Interviewer: The binder covers a largely helical surface of a DUF4188 domain-containing protein from Actinomycetes, along with neighbouring loops.

The target sequence is: MTMPVTHALDTSQGLVVFHVGMTIRKPHRPDLWAPVAAAMPRMLAELHRAKDAAAAGRGSDVGFLGASTLLGARGPWVVQYWRSVEHLYAYAHDADQEHLPAWRAFNRASRRHPDAVGIWHETYAVRPGGVETVYVGGARVGLGAAAGTVPVERRGRTARERLDGGGRLAPAS

The starting minibinder, 82 residues long, is: NELEEVEEELKEAAIGLIAMIIDLKELIKEYNEAKKRGNGSGSEYEVRVLYQAIIIIALAIIGGIDYFQKLVKKYERLKRKQ

Predicted complex (target, then binder):
């Protein structure tokens, strides 16, 4: 069994988990659902580009930590990790409307076909220290993929211990 | 009438198909630009999500062609009944 790891990110000041997804109700009409579906990875590409630029000193930190795409029975959705609700909302309310392509594609399809595609989101503002993770067998998903991993000993070998630690890493010995 | 409805659907499907082809071309350009940045120090995640978008749109174009062809057959059947 490979050594288990946990998220490396300091979550002592909290975290935001943002879900955005779509439902495809007319799968035989990809002209209606595909623009919405493709808009999600395009937004992620812009976010990853902005994150990379900030890490290289070429822009301000937008607060995006990473994302994972899932395929559900009714359509894809994306789980995003953000430093704060303020960072997420600043991105969503940026004057540059090009960051809203999924909503534009959804509205375009919905004008003539209101029953073809659904779009949804859920925002979870996670309390300080409210994050517990474990990854075994080299899984590169979720928060661990977004922000890296450390051995579970840095946070605790049990889920209870990892939650009780308040989000800060134990010093490396 | 039924013929007019299929004519409207054909126009919409054709516009949608063209839009998907244009989107694919733009995605490939973005993907290649992202790969150039990645060769120096960029994030592999930008390249991955753009590749996924390309695959999504490419498969959608195939489905859109199928849908369009079915509409053409329906149009031809209705036209013969006139």
């Amino acid at each position: 069994m490979t050594m288990p790891v946990t998220h490396a990110l300091d979550t002592s000041q909290g975290l935001v988990v943002f879900h955005v997804g779509m439902t495809i109700r007319k799968p035989h009409r990809p002209d209606l659902w595909a623009p919405v579906a493709a808009a999600m990875p395009r937004m992620l590409a812009e976010l990853h580009r902005a994150k990379d630029a900030a890490a290289a000193g070429r822009g301000s930190d937008v607060g995006f930590l990473g994302a994972s795409t899932l395929l559900g029975a009714r359509g894809p959705w994306v789980v995003q990790y953000w430093r704060s609700v303020e960072h997420l909302y600043a991105y969503a309310h940026d004057a540059d409307q090009e960051h809203l392509p999924a909503w534009r594609a959804f509205n375009r399809a919905s004008r003539r076909h209101p029953d073809a595609v659904g779009i949804w989101h859920e925002t979870y503002a996670v309390r300080p220290g409210g994050v517990e993770t474990v990854y075994v067998g080299g899984a590169r998903v979720g928060l661990g993929a977004a922000a890296g991993t450390v051995p579970v000993e840095r946070r605790g070998r049990t889920a209870r211990e990892r939650l009780d630690g308040g989000g800060r890493l134990a010093p490396a010995s | 009438n039924e013929l007019e409805e299929v004519e409207e659907e054909l126009k919409e499907a054709a516009i949608g198909l063209i839009a998907m082809i244009i989107d694919l071309k733009e995605l490939i350009k973005e993907y290649n630009e992202a790969k150039k940045r990645g060769n120096g120090s960029g994030s592999e995640y930008e390249v991955r999500v753009l590749y996924q978008a390309i695959i999504i749109i490419a498969l959608a174009i195939i489905g859109g062609i199928d849908y369009f062809q079915k509409l053409v057959k329906k149009y031809e059947r209705l036209k013969r009944k006139q």

How do they meet?

Designer: The target offers a nonpolar strip of prolines and alanines, including P30, A34, A38, P41 and A45, bordered by arginines. Binder helix 2 lays V49, L50, A53 and I57 along it, while helix 1 supplies acidic partners for the target's R29, R42 and R112. All structures and binding outcomes here are computed predictions, with nothing measured.

Interviewer: Call the best design so far the reference. Should a variant with E46R, A60V and Y67M bind worse than it?

Designer: Yes, it is predicted to bind far worse. In helix 2, E46 forms a salt bridge with target R49, and Y67 lies against target H28 and R29, hydrogen-bonding to the latter. Arginine would bring like charges together, and methionine lacks tyrosine's ring and hydroxyl. The variant has no reliable placement, so those explanations are inferences.

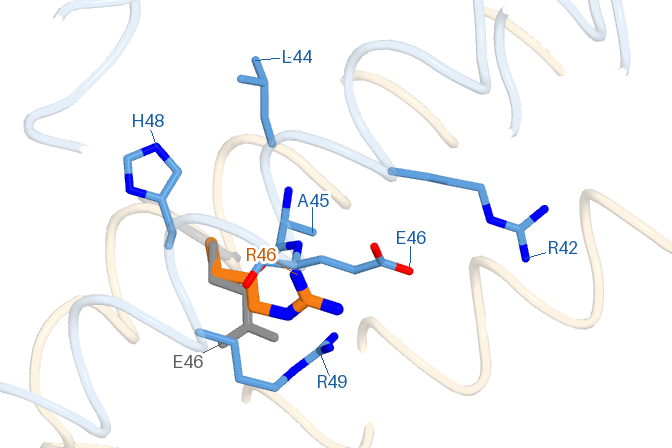
E46R is overlaid on the reference pose near target A45, H48 and R49, with the old side chain gray, the new one orange and target residues blue. Dashes in these pictures mark polar contacts in a single prediction; the text counts only contacts that most of the models share.

Interviewer: Do D23I, L27R and A60L improve binding, or are they a liability?

Designer: A large predicted liability, with no dependable bound structure. Binder D23 pairs with target R42, and L27 rests against it. Removing the acid while adding a positive neighbour could disfavour that arginine, and leucine at binder position 60 may be crowded.

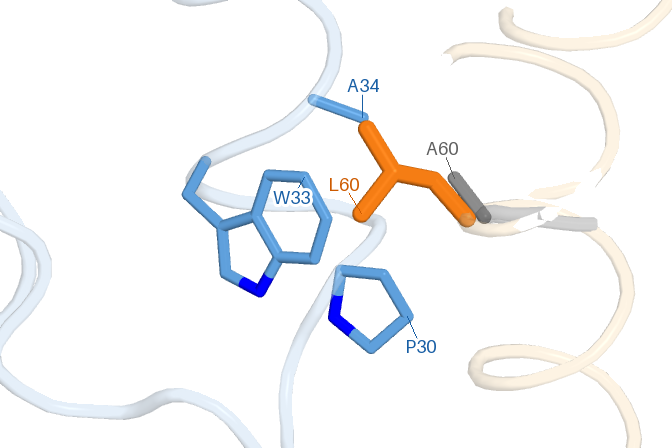
A60L is overlaid on the reference pose beside target P30, W33 and A34.

Interviewer: Any binding penalty from M20L, D23M and L27V?

Designer: None; the prediction is a bonus, and this becomes the reference. Along helix 1, position 20 shifts from target P30 and D31 to P35. M23 joins it there, giving up the salt bridge to target R42, while V27 still touches that arginine. Binder I57 loses target A34. Nonpolar cover over the proline ring may outweigh those losses, though no single replacement can take the credit.

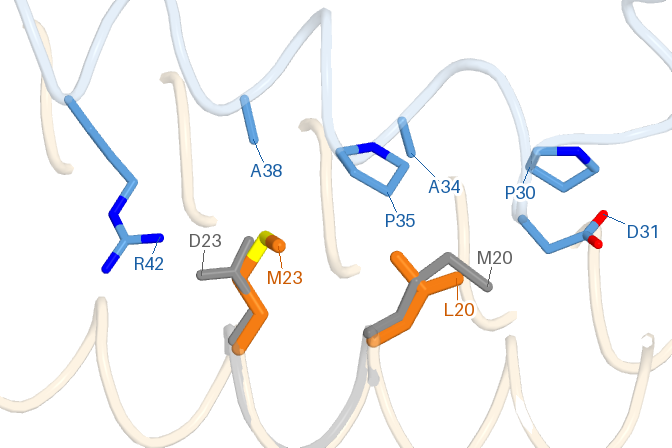
M20L and D23M are shown with target P30, D31, P35 and R42.

Interviewer: Would you keep or drop a variant with E30S and A60I?

Designer: Drop it; modelled binding suffers badly, and its placement is uncertain. Serine cannot reproduce binder E30's salt bridge to target R42. Binder A60 only grazes target P30 and A34, but that need not mean there is room for a branched isoleucine.

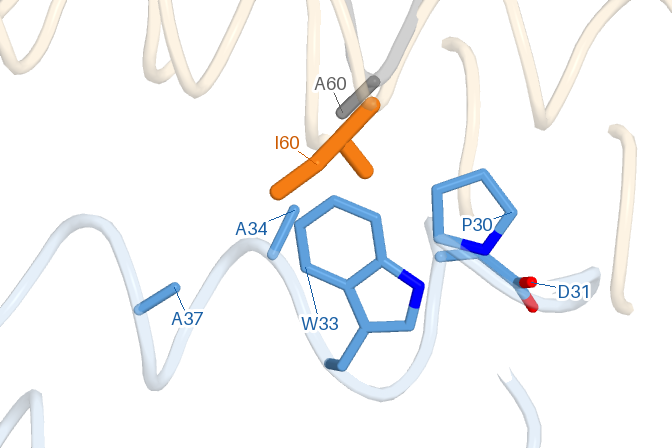
A60I is overlaid on the reference pose near target P30, W33 and A34.

Interviewer: If the reference acquires R37Q, E46L and G63P, which way does binding move?

Designer: Sharply downward, by prediction, with no convincing complex. Binder R37 and E46 both contact target R49, and both lose their charges. Binder G63 lies within helix 2, just brushing target P30. Proline there removes a backbone hydrogen-bond donor and could distort the helix.

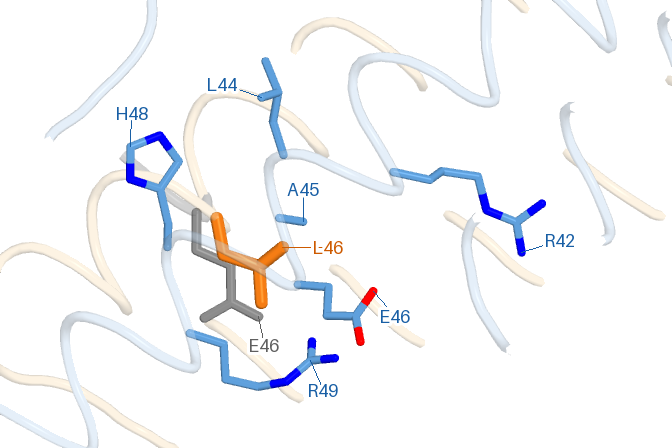
E46L is overlaid on the reference pose beside target A45, H48 and R49.

Interviewer: Should E12Y with I57W bind worse than the reference?

Designer: Yes, it is expected to bind much worse. Binder E12 pairs with target R29 and hydrogen-bonds to H113, while binder I57 sits against target A38. Tyrosine forfeits the charge, and tryptophan may fit poorly against the target helix. Without a trustworthy pose, neither explanation is established.

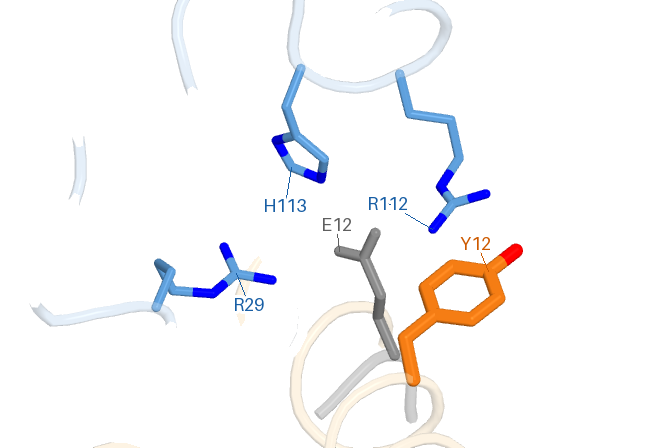
E12Y is overlaid on the reference pose among target R29, R112 and H113.

Interviewer: Are L20F, Y45S and Q52H an improvement or a liability?

Designer: A serious liability in the prediction. F20 spreads beyond target P35 to P30, D31 and A34, and binder I56 gains target A37, A38 and P41. However, S45 keeps target H48 but loses tyrosine's hydrogen bond to the A145 backbone. Position 52 loses its faint contact with target T69, and binder E12 stops packing against target H113. The contacts leave the size of the decline unexplained.

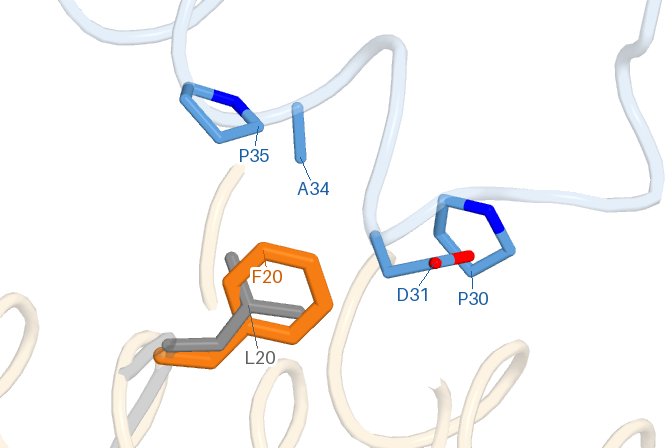
L20F is shown with target P30, D31, A34 and P35.

Interviewer: Any penalty from R37Q and S43N?

Designer: Yes, a heavy predicted penalty. Binder R37 lies against target R49 despite their like charges, whereas Q37 makes no lasting contact. Position 43 only skims target D52 either way. Arginines can stack against each other, so that packing may be worth more than relief from repulsion.

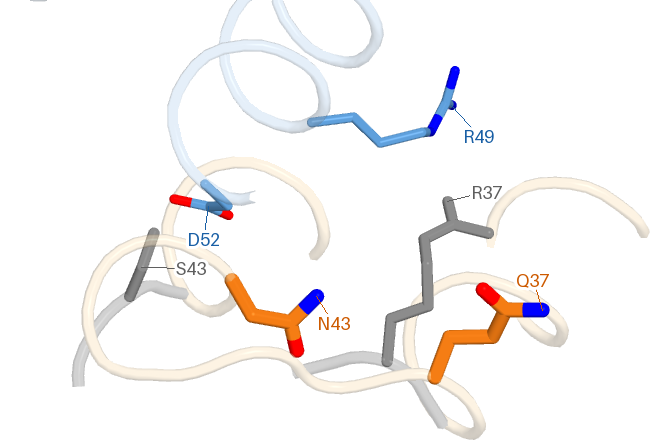
R37Q and S43N are shown with target R49 and D52.

Interviewer: Keep or drop L20V, A53P and I57Y?

Designer: Drop them; computed binding falls steeply. V20 trades target P35 for D31, Y57 reaches A34 and P35 as well as A38, and P53 still meets P41. Binder Q52 and I56 gain packing, but binder E12 loses target H113, and binder E26 loses its salt bridge to target R42. Proline inside helix 2 might shift the binder enough to disturb those distant contacts.

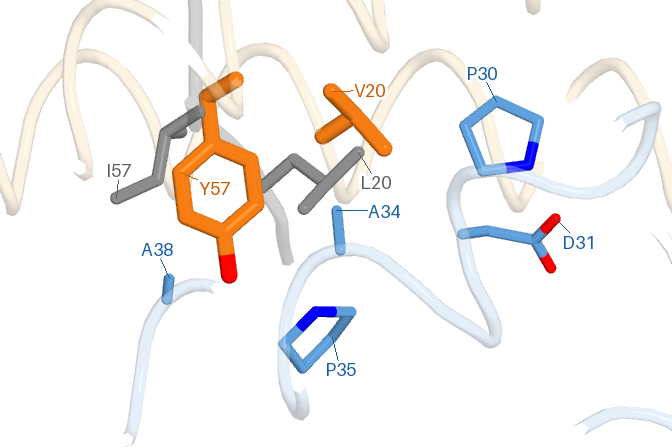
L20V and I57Y are shown with target D31, A34, P35 and A38.

Interviewer: Suppose the reference takes M23I, E30A and G63P. Where does binding go?

Designer: Far downward, the prediction says, and the bound arrangement is unresolved. Isoleucine may not reach target P35 as binder M23 does, alanine cannot form a salt bridge with target R42, and proline again threatens helix 2. Any of these could contribute.

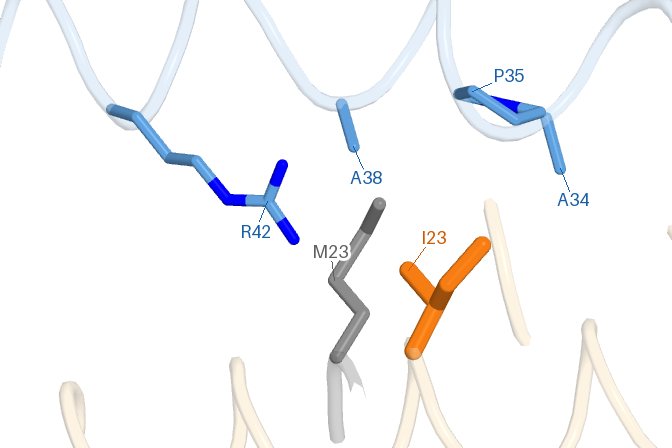
M23I is shown with target A34, P35, A38 and R42.

Interviewer: Should the V49T and A53G variant bind worse?

Designer: Yes, far worse than the reference, as modelled. T49 retains valine's contacts with target P41, L44 and A45, and binder A60 gains target W33, but G53 hardly reaches P41. Losing alanine's methyl group plausibly costs both a close fit and helix stability, although threonine's share cannot be separated.

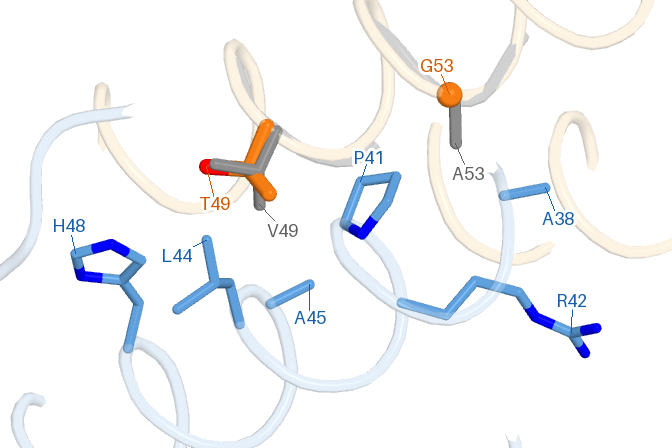
V49T and A53G are shown with target P41, L44 and A45.

Interviewer: Do E46K and A60S help binding or hurt it?

Designer: They are predicted to hurt it greatly, leaving no credible pose. Lysine puts a positive charge where binder E46 pairs with target R49. Serine adds a hydroxyl near the nonpolar target P30 and A34, where it may lack a partner.

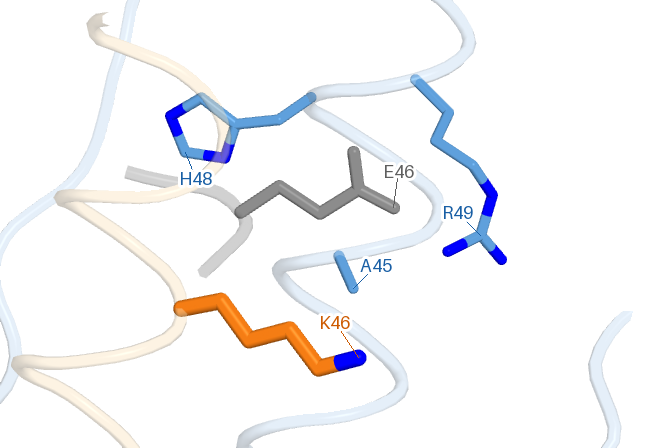
E46K is shown with target A45, H48 and R49.

Interviewer: Is there a penalty for E30M with Y67F?

Designer: Yes, a large computed one. Methionine removes the charge facing target R42. Phenylalanine keeps the ring that lies against target H28 and R29 but lacks the hydroxyl for hydrogen bonding. These polar contacts may help position the binder, though the variant's own placement is too uncertain to tell.

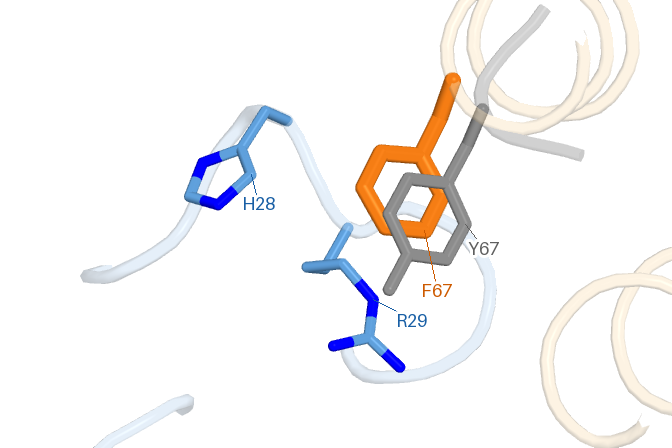
Y67F is shown with target H28 and R29.

Interviewer: Would you keep or drop V49Q with I57L?

Designer: Keep it; predicted binding improves, making this the reference. Q49 retains target P41, L44 and A45, and L57 retains A38. Binder I56 now meets target A37 and A38, and binder L20 adds target D31. Binder Y45 loses its hydrogen bond to target A145, while binder E46 loses both its salt bridge to target R49 and its proximity to the like-charged D52. The helix may sit better overall, but the gain belongs to the pair.

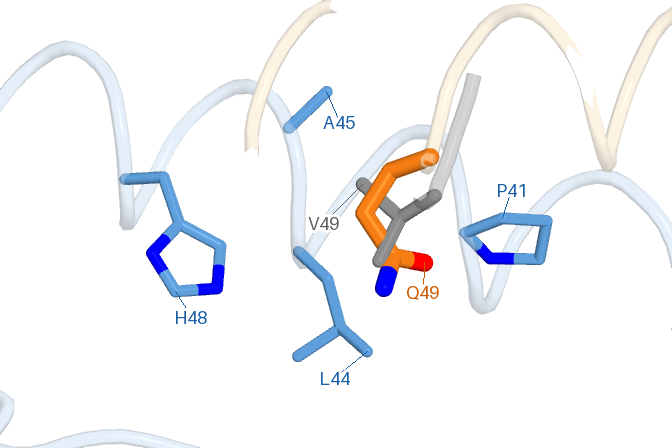
V49Q is shown with target P41, L44, A45 and H48.

Interviewer: If this reference acquires L20F, I56T and A60L, which direction does binding take?

Designer: Steeply downward in the prediction, with no reliable complex. Threonine shrinks the nonpolar surface facing target A37 and A38. Phenylalanine adds bulk where binder L20 meets target D31 and P35, as does leucine near target P30 and A34. Together they could spoil the close fit.

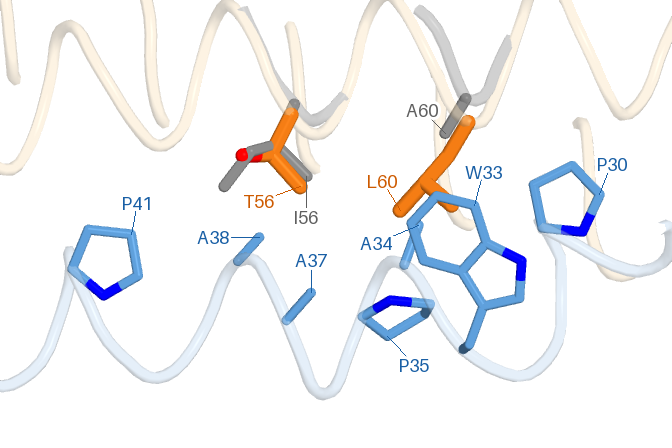
I56T and A60L are overlaid on the reference pose near target P30, A34, A37 and A38.

Interviewer: Should E12D with L50D bind worse than the reference?

Designer: Yes, predicted binding is much weaker. D12 keeps the salt bridge to target R29 and the hydrogen bond to H113, and adds R112, but it loses packing against H113 and approaches the negative D31. D50 scarcely touches target A45, which leucine covers. Binder M23 gains target A38 and R42, apparently too little to offset the repulsion and lost packing.

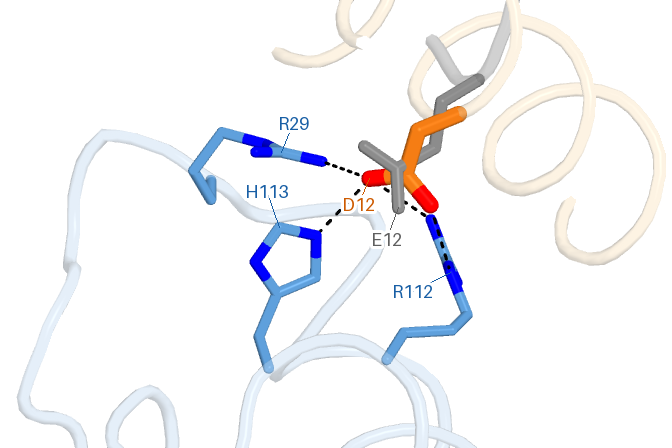
E12D is shown with target R29, R112 and H113.

Interviewer: Which design comes out best overall?

Designer: The one carrying M20L, D23M, L27V, V49Q and I57L. It is predicted to bind better than the start, and its interface is modelled with confidence.

Its sequence is: NELEEVEEELKEAAIGLIALIIMLKEVIKEYNEAKKRGNGSGSEYEVRQLYQAIIILALAIIGGIDYFQKLVKKYERLKRKQ

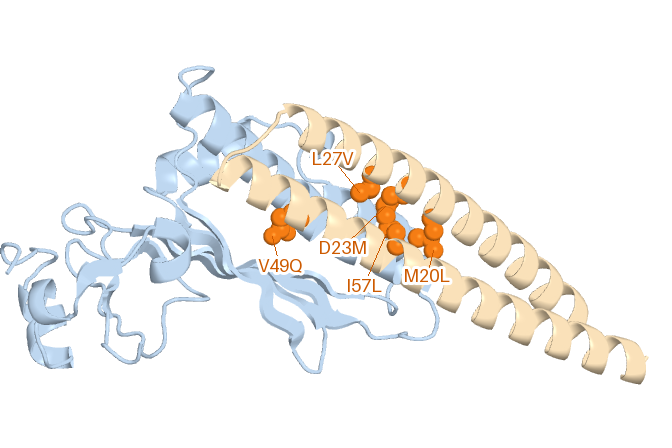
The whole final complex shows the target in pale blue and the binder in pale orange, with side chains that differ from the start as orange spheres.

Interviewer: What does this target want from a binder?

Designer: The predictions favor modest nonpolar side chains over its prolines and alanines: binder L20 and M23 at target P35, I56 and L57 around A38, A53 at P41, and L50 at A45. Glutamine also fits at binder position 49.

Around that strip, they favor binder E12 facing target R29 and H113, and binder Y67 against target H28 and R29. Target R42 takes the acidic E26 and E30, with V27 alongside. Binder R37 and E46 contact target R49, and binder Y45 meets target H48. Some salt bridges are expendable, since both improvements give one up.

The predictions discourage proline within helix 2, glycine at binder position 53, aromatic rings at 20 and 57, positive charge at 46, aspartate at 50, and replacing the small A60. Each of those changes comes with other replacements, so these cautions are inferred from combinations.